# Swapping side chains on an antibody against a DUF7674 protein

A tryptophan on a helix, with a phenylalanine and charged side chains nearby, marked this site on a DUF7674 domain-containing protein from Mucilaginibacter. The binder was an antibody Fv. Every complex here was modeled, and every binding outcome was a prediction rather than a measurement.

Target sequence: MSAWRKRAIECLPSLKKDFEDPQTSIYGVFMELLPVTVASHKSNNVAQLKKNYDFAEWCFRQKSENLWNAAGVSFYEHLGDKSETL

Starting design: VH: EVQLQQSGPVLVKPGASVKISCKASGYIFTIFDMHWVRQSNGKSLEWIGRISQRFDEISYKHNFKDKASLTVDKSSSTAYMELHSLTSEDSAVYYCARSNALYWGQGTTLTVSS VL: QAVVTQESALTTSPGETVTLTCRSSTGAITVDDDVNWVQEKPDHLFTGLIAGPDYRSPGVPARFSGSLIGDKAALTITGAQTEDEAIYFCALYGNGRSVFGGGTKLTVL

Co-folded model of the target and the binder:
């Protein structure tokens, strides 16, 4: 299991089967993570926010360009437009 | 909204150099790579190279390594491609495109004519 | 050196479902590949449709979808419209490089 799949499961253990699916892309992971992050902002769930942002930051720092592009397009740009939470 | 605005069309003679600009707006310029692509009369797309601001890296397709020079000006959110030693084979429409190819500039027509 | 292969031309009719494919010479296209789909309309108007195998860009009509089918990437237009007549390119991005396919001319009659 890839490093990003393991880290995604740590963020959202309830989606373990979805994230283990070999057809689930990193873009798909972020599209699941985004609504949880928005909800966690509304509910002030600091623990979940920390997990979600740590995962996105880890992807953004990788040399693998698909991880980096997905974090930018699927996560940060959506959050930047709505909450300015960068 | 994301926009990539390129400089206007260029007509030059063989041997010249030109510099094409691509001004970005509507996103944080430094987050994404900028790619450069050309389209010749044969309708194929040819990737030229990309500049990565996050890693301070530039990659070129091998045949463009001595033809193109990619730079950015972070303060003006503008990417540049300089093309050197132009020949008629370099006549094409040149595009900037943000990484993952979702957003494209309008194109810059380069005509190299003797 | 990778070669990306697409159908040269496809014809469909309004309301029909059509699938365009994209194959890599270096092996199967997987979820770990950054596959992009781009539409070219007259006059040299390029619009990005899909990033990765399945992320649809904001503002792109929902009838466009990206997927992986077997070893290939696919762009499906569900309920094609006459304005979908265009040239469609796929590109593979990896190792700091991008490779474009030859493009598929879609005719909608």
């Amino acid at each position: 299991m890839s490093a990003w799949r393991k880290r995604a499961i740590e963020c959202l253990p309830s989606l373990k089967k979805d994230f283990e699916d070999p057809q689930t892309s990193i873009y798909g992971v972020f599209m699941e993570l985004l609504p949880v992050t928005v909800a966690s902002h509304k509910s002030n769930n600091v623990a979940q926010l920390k997990k979600n942002y740590d995962f996105a930051e880890w992807c953004f720092r990788q040399k693998s360009e698909n991880l980096w592009n997905a974090a930018g397009v699927s996560f940060y740009e959506h959050l930047g437009d709505k909450s300015e939470t960068l | 909204e994301v926009q990539l605005q390129q400089s206007g069309p260029v007509l030059v003679k063989p041997g010249a150099s030109v510099k094409i600009s691509c001004k970005a707006s509507g996103y944080i310029f430094t987050i994404f790579d900028m790619h450069w692509v050309r389209q010749s009369n044969g309708k194929s797309l040819e990737w030229i190279g990309r500049i990565s601001q996050r890693f301070d890296e530039i990659s070129y397709k091998h045949n463009f390594k001595d033809k193109a020079s990619l730079t950015v000006d972070k303060s003006s959110s503008t990417a540049y491609m300089e093309l050197h030693s132009l020949t008629s084979e370099d006549s094409a429409v040149y595009y900037c495109a943000r990484s993952n190819a979702l957003y494209w500039g309008q194109g810059t027509t380069l005509t190299v004519s003797s | 050196q990778a070669v990306v292969t697409q159908e040269s031309a496809l014809t469909t009719s309004p309301g029909e479902t059509v699938t365009l494919t994209c194959r890599s010479s270096t092996g199967a296209i997987t979820v770990d590949d950054d596959v992009n789909w781009v539409q070219e309309k007259p006059d040299h108007l390029f619009t990005g449709l899909i990033a990765g195998p399945d992320y649809r860009s904001p503002g792109v009509p929902a009838r466009f979808s990206g997927s992986l089918i077997g070893d290939k990437a696919a762009l499906t237009i569900t309920g094609a419209q006459t304005e979908d007549e265009a040239i469609y390119f796929c590109a593979l991005y990896g190792n700091g490089r991008s490779v474009f396919g030859g493009g598929t001319k879609l005719t909608v009659l």

Binder residues carry VH or VL and are numbered sequentially along each chain; unprefixed residues are the target's. Each candidate was made from the template, the best design up to that point.

## VH R54K, E57G and VL P53S, D54T

This candidate tried VH R54K and E57G with VL P53S and D54T; predicted binding dropped sharply. VH Arg54 had hydrogen-bonded to the Phe60 backbone and lain against Phe60 and Trp68, while VH Glu57 formed a salt bridge with Lys63. VL Pro53 and VL Asp54 had contacted Ser25. Lysine lacks arginine's flat guanidinium and glycine has no charge, both plausible costs, but no reliable pose emerged.

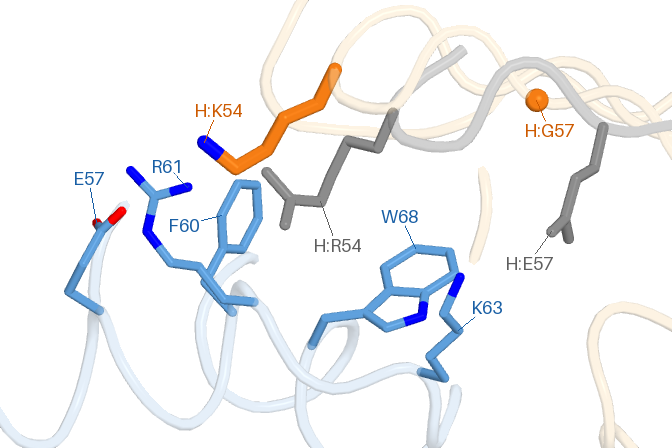
VH R54K and E57G, old side chains gray and new orange, with target Phe60, Lys63 and Trp68 in blue. Here and below, any dashes link polar atoms that lie close in one sampled model; the description keeps to bonds found in a majority of the models.

## VL Y55D, Y93F

The binder was altered by VL Y55D and Y93F, and its modeled grip loosened. VL Tyr55 had nestled among Tyr27, Met31, Val73 and Ser74 and hydrogen-bonded to His78; VL Tyr93 had touched Glu65. The new arrangement was uncertain, but a short, charged aspartate probably suited that partly greasy patch poorly.

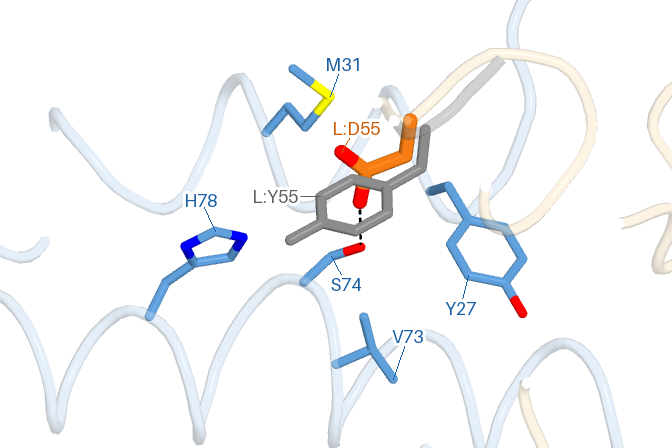
VL Y55D with target Tyr27, Met31, Val73 and His78.

## VH Y27R, R54D

Introducing VH Y27R and R54D gave much looser predicted binding. VH Tyr27 had only grazed Glu77, so the likelier cost lay at VH Arg54, whose reach to Phe60 and Trp68 an aspartate could hardly match. Without a dependable pose, that remained an inference.

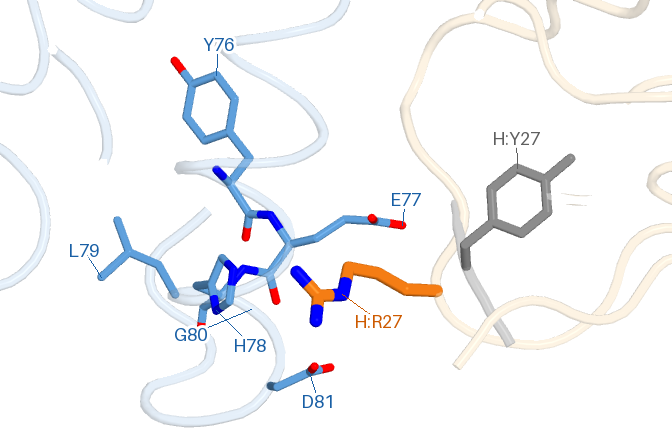
VH Y27R, laid onto the earlier design's pose, near target Tyr76, Glu77 and His78.

## VH F32N and VL V31R

VH F32N and VL V31R rendered the binder far less potent in the prediction. VH Phe32 had covered Gly72, Val73 and Glu77, and VL Val31 had rested on the loop from Gln23 to Ser25. Losing the ring or crowding the loop could explain this, though the complex could not be placed confidently.

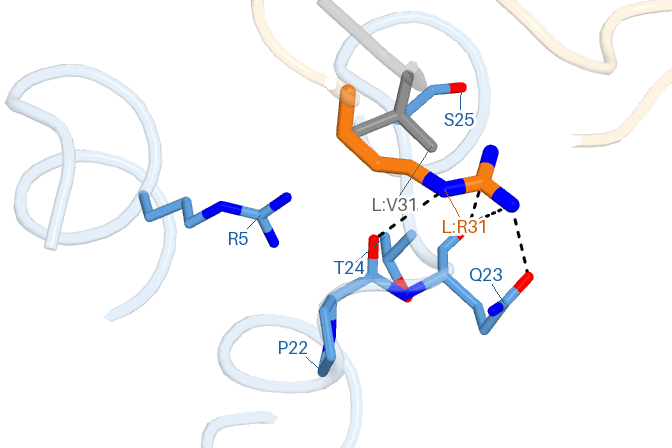
VL V31R with target Arg5, Gln23, Thr24 and Ser25.

## VL V31I, D34E, Y93V

This candidate tried VL V31I, D34E and Y93V; predicted binding rose, and it became the template. In CDR-L1, VL Asp34 had hydrogen-bonded to Tyr27 and Asn69. Glutamate, one carbon longer, bonded to Tyr27 and Asn66 and leaned on Tyr27 and Glu65. VL Ile31 kept the loop contacts, VL Val93 still met Glu65, and VL Asp32 gained a hydrogen bond to Trp4. Extra reach may have helped, but no swap was tested alone.

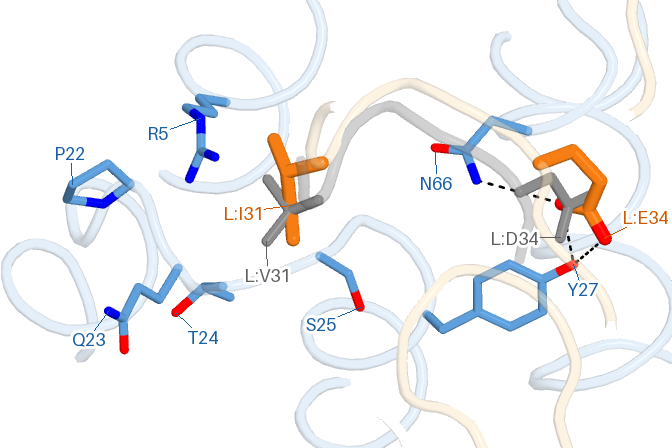
VL V31I and D34E with target Gln23, Thr24, Ser25, Tyr27 and Asn66.

## VL Y55V, P58V

The binder was changed by VL Y55V and P58V, and its computed grip slackened greatly. VL Pro58 had merely brushed His78, whereas VL Tyr55 had bonded to it and pressed against Tyr27, Met31 and Val73. No trustworthy pose resulted. Valine has neither ring nor hydroxyl, so greasiness alone may have been insufficient here.

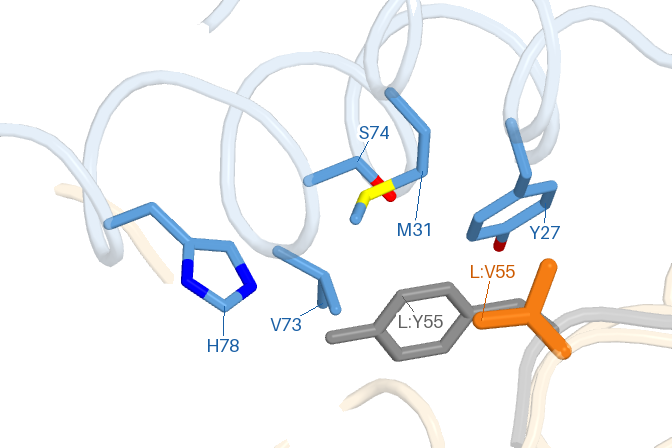
VL Y55V with target Tyr27, Met31, Val73 and His78.

## VH F32Y, R54T, E57Q and VL D33Y

With VH F32Y, R54T and E57Q and VL D33Y introduced, predicted binding was far looser. Threonine probably fell short of Phe60 and Trp68, and neutral glutamine could not keep the Lys63 salt bridge. The tyrosines added bulk where VH Phe32 had met Gly72 and VL Asp33 had made a backbone hydrogen bond with Asn66. Their fit was unresolved.

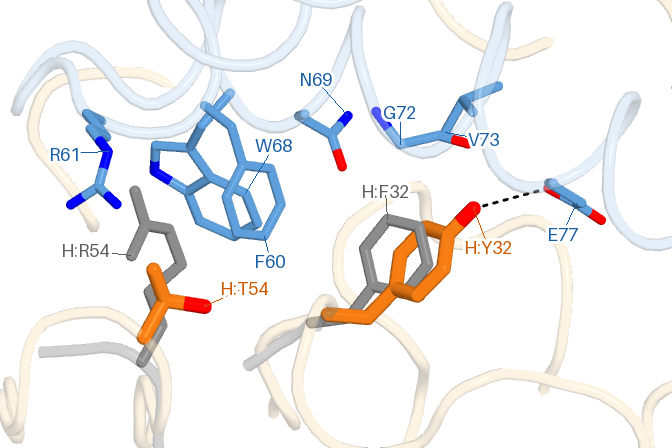
VH F32Y and R54T with target Phe60, Trp68, Gly72 and Val73.

## VH R54F and VL P53H

VH R54F and VL P53H made the binder much weaker, according to the model, and left its position unclear. Phenylalanine offered a flat face for Phe60 and Trp68, but its side chain could not donate arginine's hydrogen bond. That bond may have mattered, although histidine also replaced the proline beside Ser25.

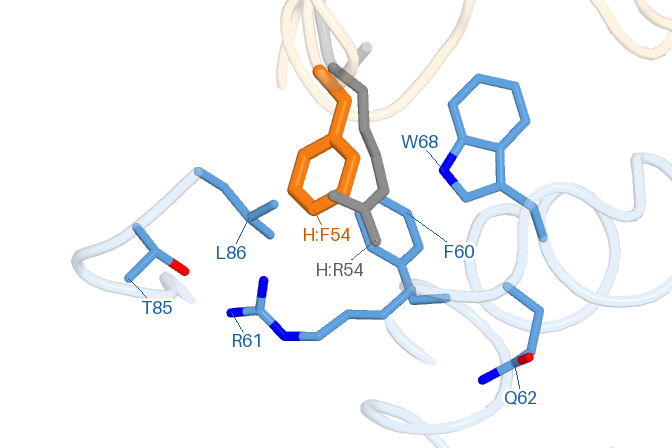
VH R54F with target Phe60, Arg61 and Trp68.

## VH L102I and VL D32S, G52D

This candidate tried VH L102I with VL D32S and G52D; predicted binding fell steeply. VL Asp32 had hydrogen-bonded to Trp4, VH Leu102 had skimmed Val73, and VL Gly52 had lightly met Tyr27 and Asn66. Serine may have missed Trp4, or aspartate may have overfilled the glycine's space. No convincing pose distinguished these possibilities.

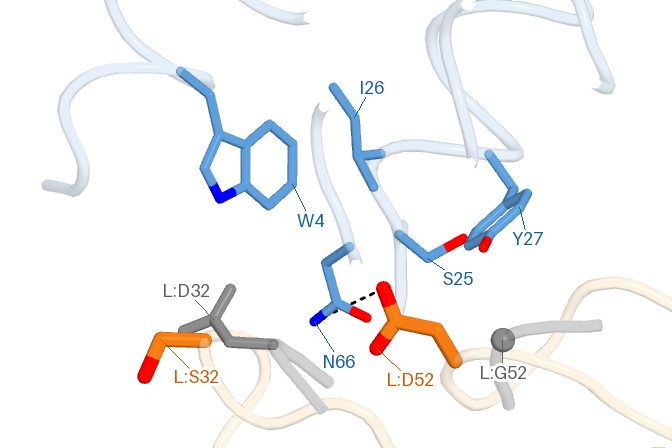
VL G52D and D32S with target Trp4, Tyr27 and Asn66.

## VL I31V, D32G, G96F

The binder was altered by VL I31V, D32G and G96F, which loosened its predicted grip. VL Val31 kept Gln23 and Ser25 but lost Thr24, and VL Gly32 gave up the Trp4 bond. VL Phe96 retained the backbone hydrogen bond to Glu65 and reached Lys63, apparently too little to offset the thinner CDR-L1 contact.

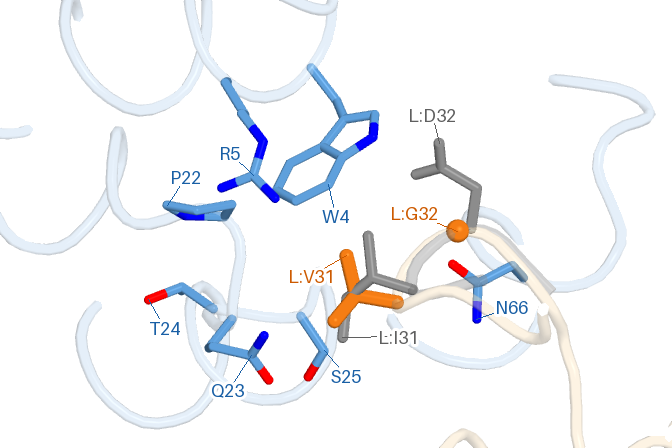
VL I31V and D32G with target Trp4, Gln23, Thr24 and Ser25.

## VH D33E and VL G94S, G96D

Introducing VH D33E with VL G94S and G96D gave looser modeled binding. VH Glu33 stayed against Trp68 and, like the aspartate before it, near negatively charged Glu65. VL Asp96 brought another negative charge there and lost the backbone bond, while VL Ser94 made no lasting contact. VH Phe55 also slipped off Lys63 and Trp68. Repulsion around Glu65 was a plausible cause.

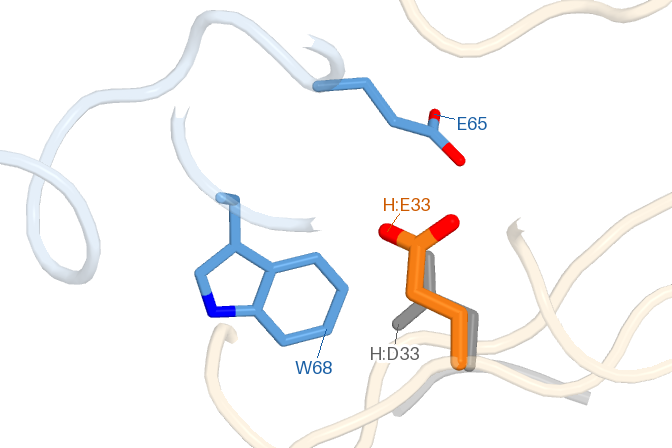
VH D33E with target Glu65 and Trp68.

## VL I31D, E34T, A51D, G96N

VL I31D, E34T, A51D and G96N left the binder far less potent by prediction, with no settled pose. Aspartates replaced nonpolar side chains that had rested on the Gln23 loop and on Tyr27, and burying charge is costly. Threonine probably could not preserve the hydrogen bonds of VL Glu34. The fate of VL Gly96's backbone bond to Glu65 was unknown.

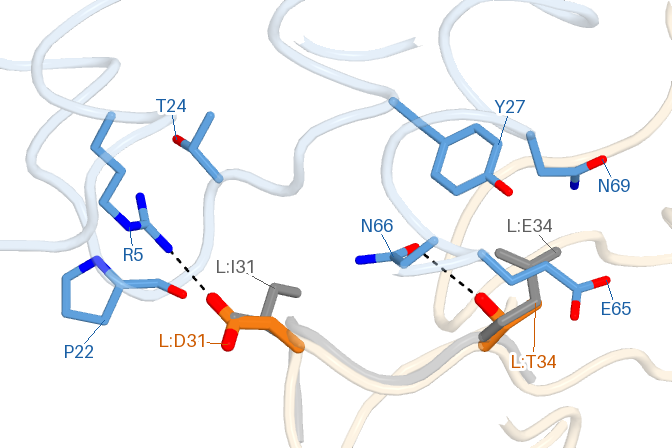
VL I31D and E34T with target Thr24, Tyr27, Glu65 and Asn66.

## VH R98S and VL E34Y

This candidate tried VH R98S and VL E34Y; computed binding dropped. Serine lost the salt bridge from CDR-H3 to Glu77. VL Tyr34 spread across Tyr27, Glu65, Asn66 and Asn69, bonding to the last, and VH Ile28 gained a backbone bond to Glu77. However, VH Arg54 and VH Ser99 lost their hydrogen bonds to Phe60 and Asn69, and the gains seemingly failed to compensate.

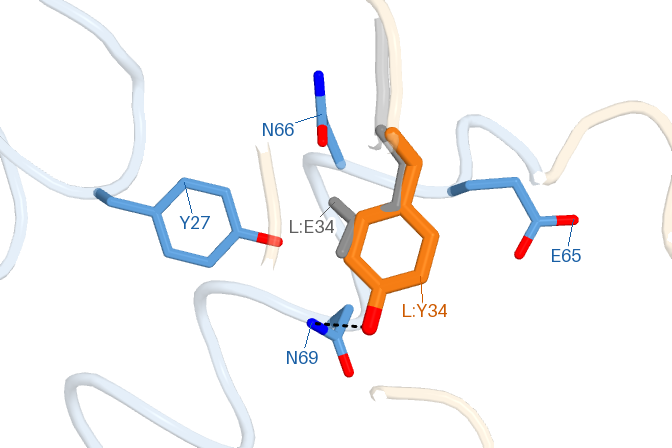
VL E34Y with target Tyr27, Glu65, Asn66 and Asn69.

## VH I31D, N100G and VL S57K, S98A

The binder was changed by VH I31D and N100G with VL S57K and S98A. Its predicted grip tightened, making it the template. VH Asp31 still touched Phe60 but lost a backbone bond to Trp68, VH Gly100 scarcely reached Asn69, and VH Ser99 lost its bond there. Neither VL swap made steady contact, though VL Tyr55 gained Ser74 and a bond to the Val73 backbone. These mixed changes did not clearly explain the improvement.

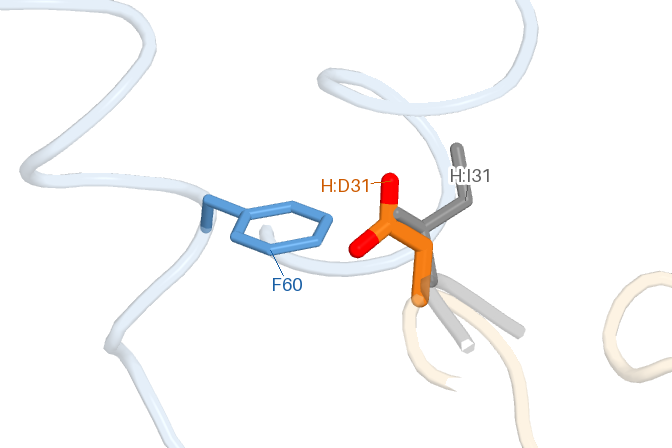
VH I31D with target Phe60.

## VH G26Y and VL P53T

With VH G26Y and VL P53T introduced, predicted binding was tighter, and both were kept. Neither new residue held onto the target, so the proline's contact with Ser25 disappeared. VH Ser99 regained its bond to Asn69, while the bonds from VL Asp33 to Asn66 and VL Tyr55 to Val73 lapsed. The contacts left this gain unexplained.

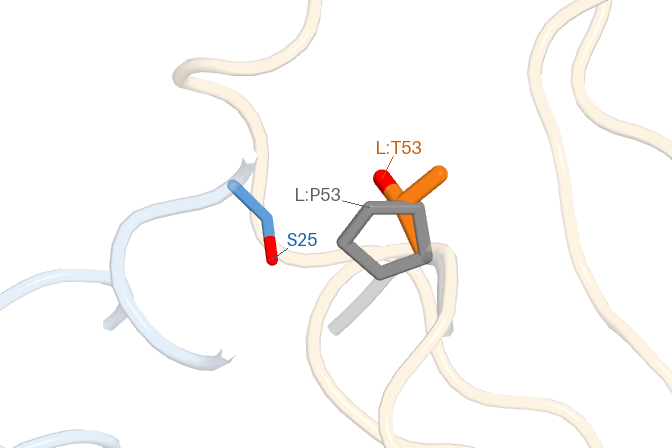
VL P53T with target Ser25.

## The resulting design

That last candidate was the best overall: VH: EVQLQQSGPVLVKPGASVKISCKASYYIFTDFDMHWVRQSNGKSLEWIGRISQRFDEISYKHNFKDKASLTVDKSSSTAYMELHSLTSEDSAVYYCARSGALYWGQGTTLTVSS VL: QAVVTQESALTTSPGETVTLTCRSSTGAITIDDEVNWVQEKPDHLFTGLIAGTDYRKPGVPARFSGSLIGDKAALTITGAQTEDEAIYFCALVGNGRAVFGGGTKLTVL

It carried VH G26Y, I31D and N100G with VL V31I, D34E, P53T, S57K, Y93V and S98A. Its interface was confidently modeled, and its predicted binding was far better than the starting design's.

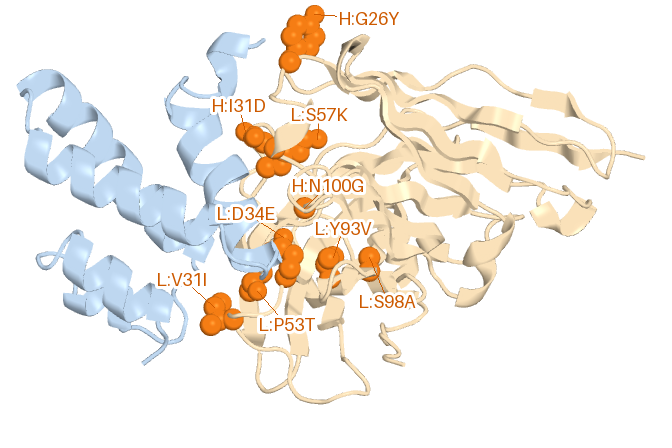
The final complex, target pale blue and binder pale orange, with side chains that differ from the start as orange spheres.

## What this target wanted

On VH, the predictions favored Arg54 of that chain lying against target Phe60 and Trp68 and bonding to the backbone. They also favored VH Phe32 over Gly72 and Val73, and salt bridges from VH Glu57 to Lys63 and VH Arg98 to Glu77. On the other chain, they favored the ring and hydroxyl of VL Tyr55, nonpolar VL Ile31 on the loop, VL Asp32 bonding to Trp4, and VL Glu34 reaching Tyr27 and Asn66.

Because swaps always came in groups, these preferences were inferences. On that basis, the predictions argued against replacing VH Arg54 or VL Tyr55, breaking the salt bridges, putting charge at VL positions 31 or 51, and adding negative charge beside Glu65.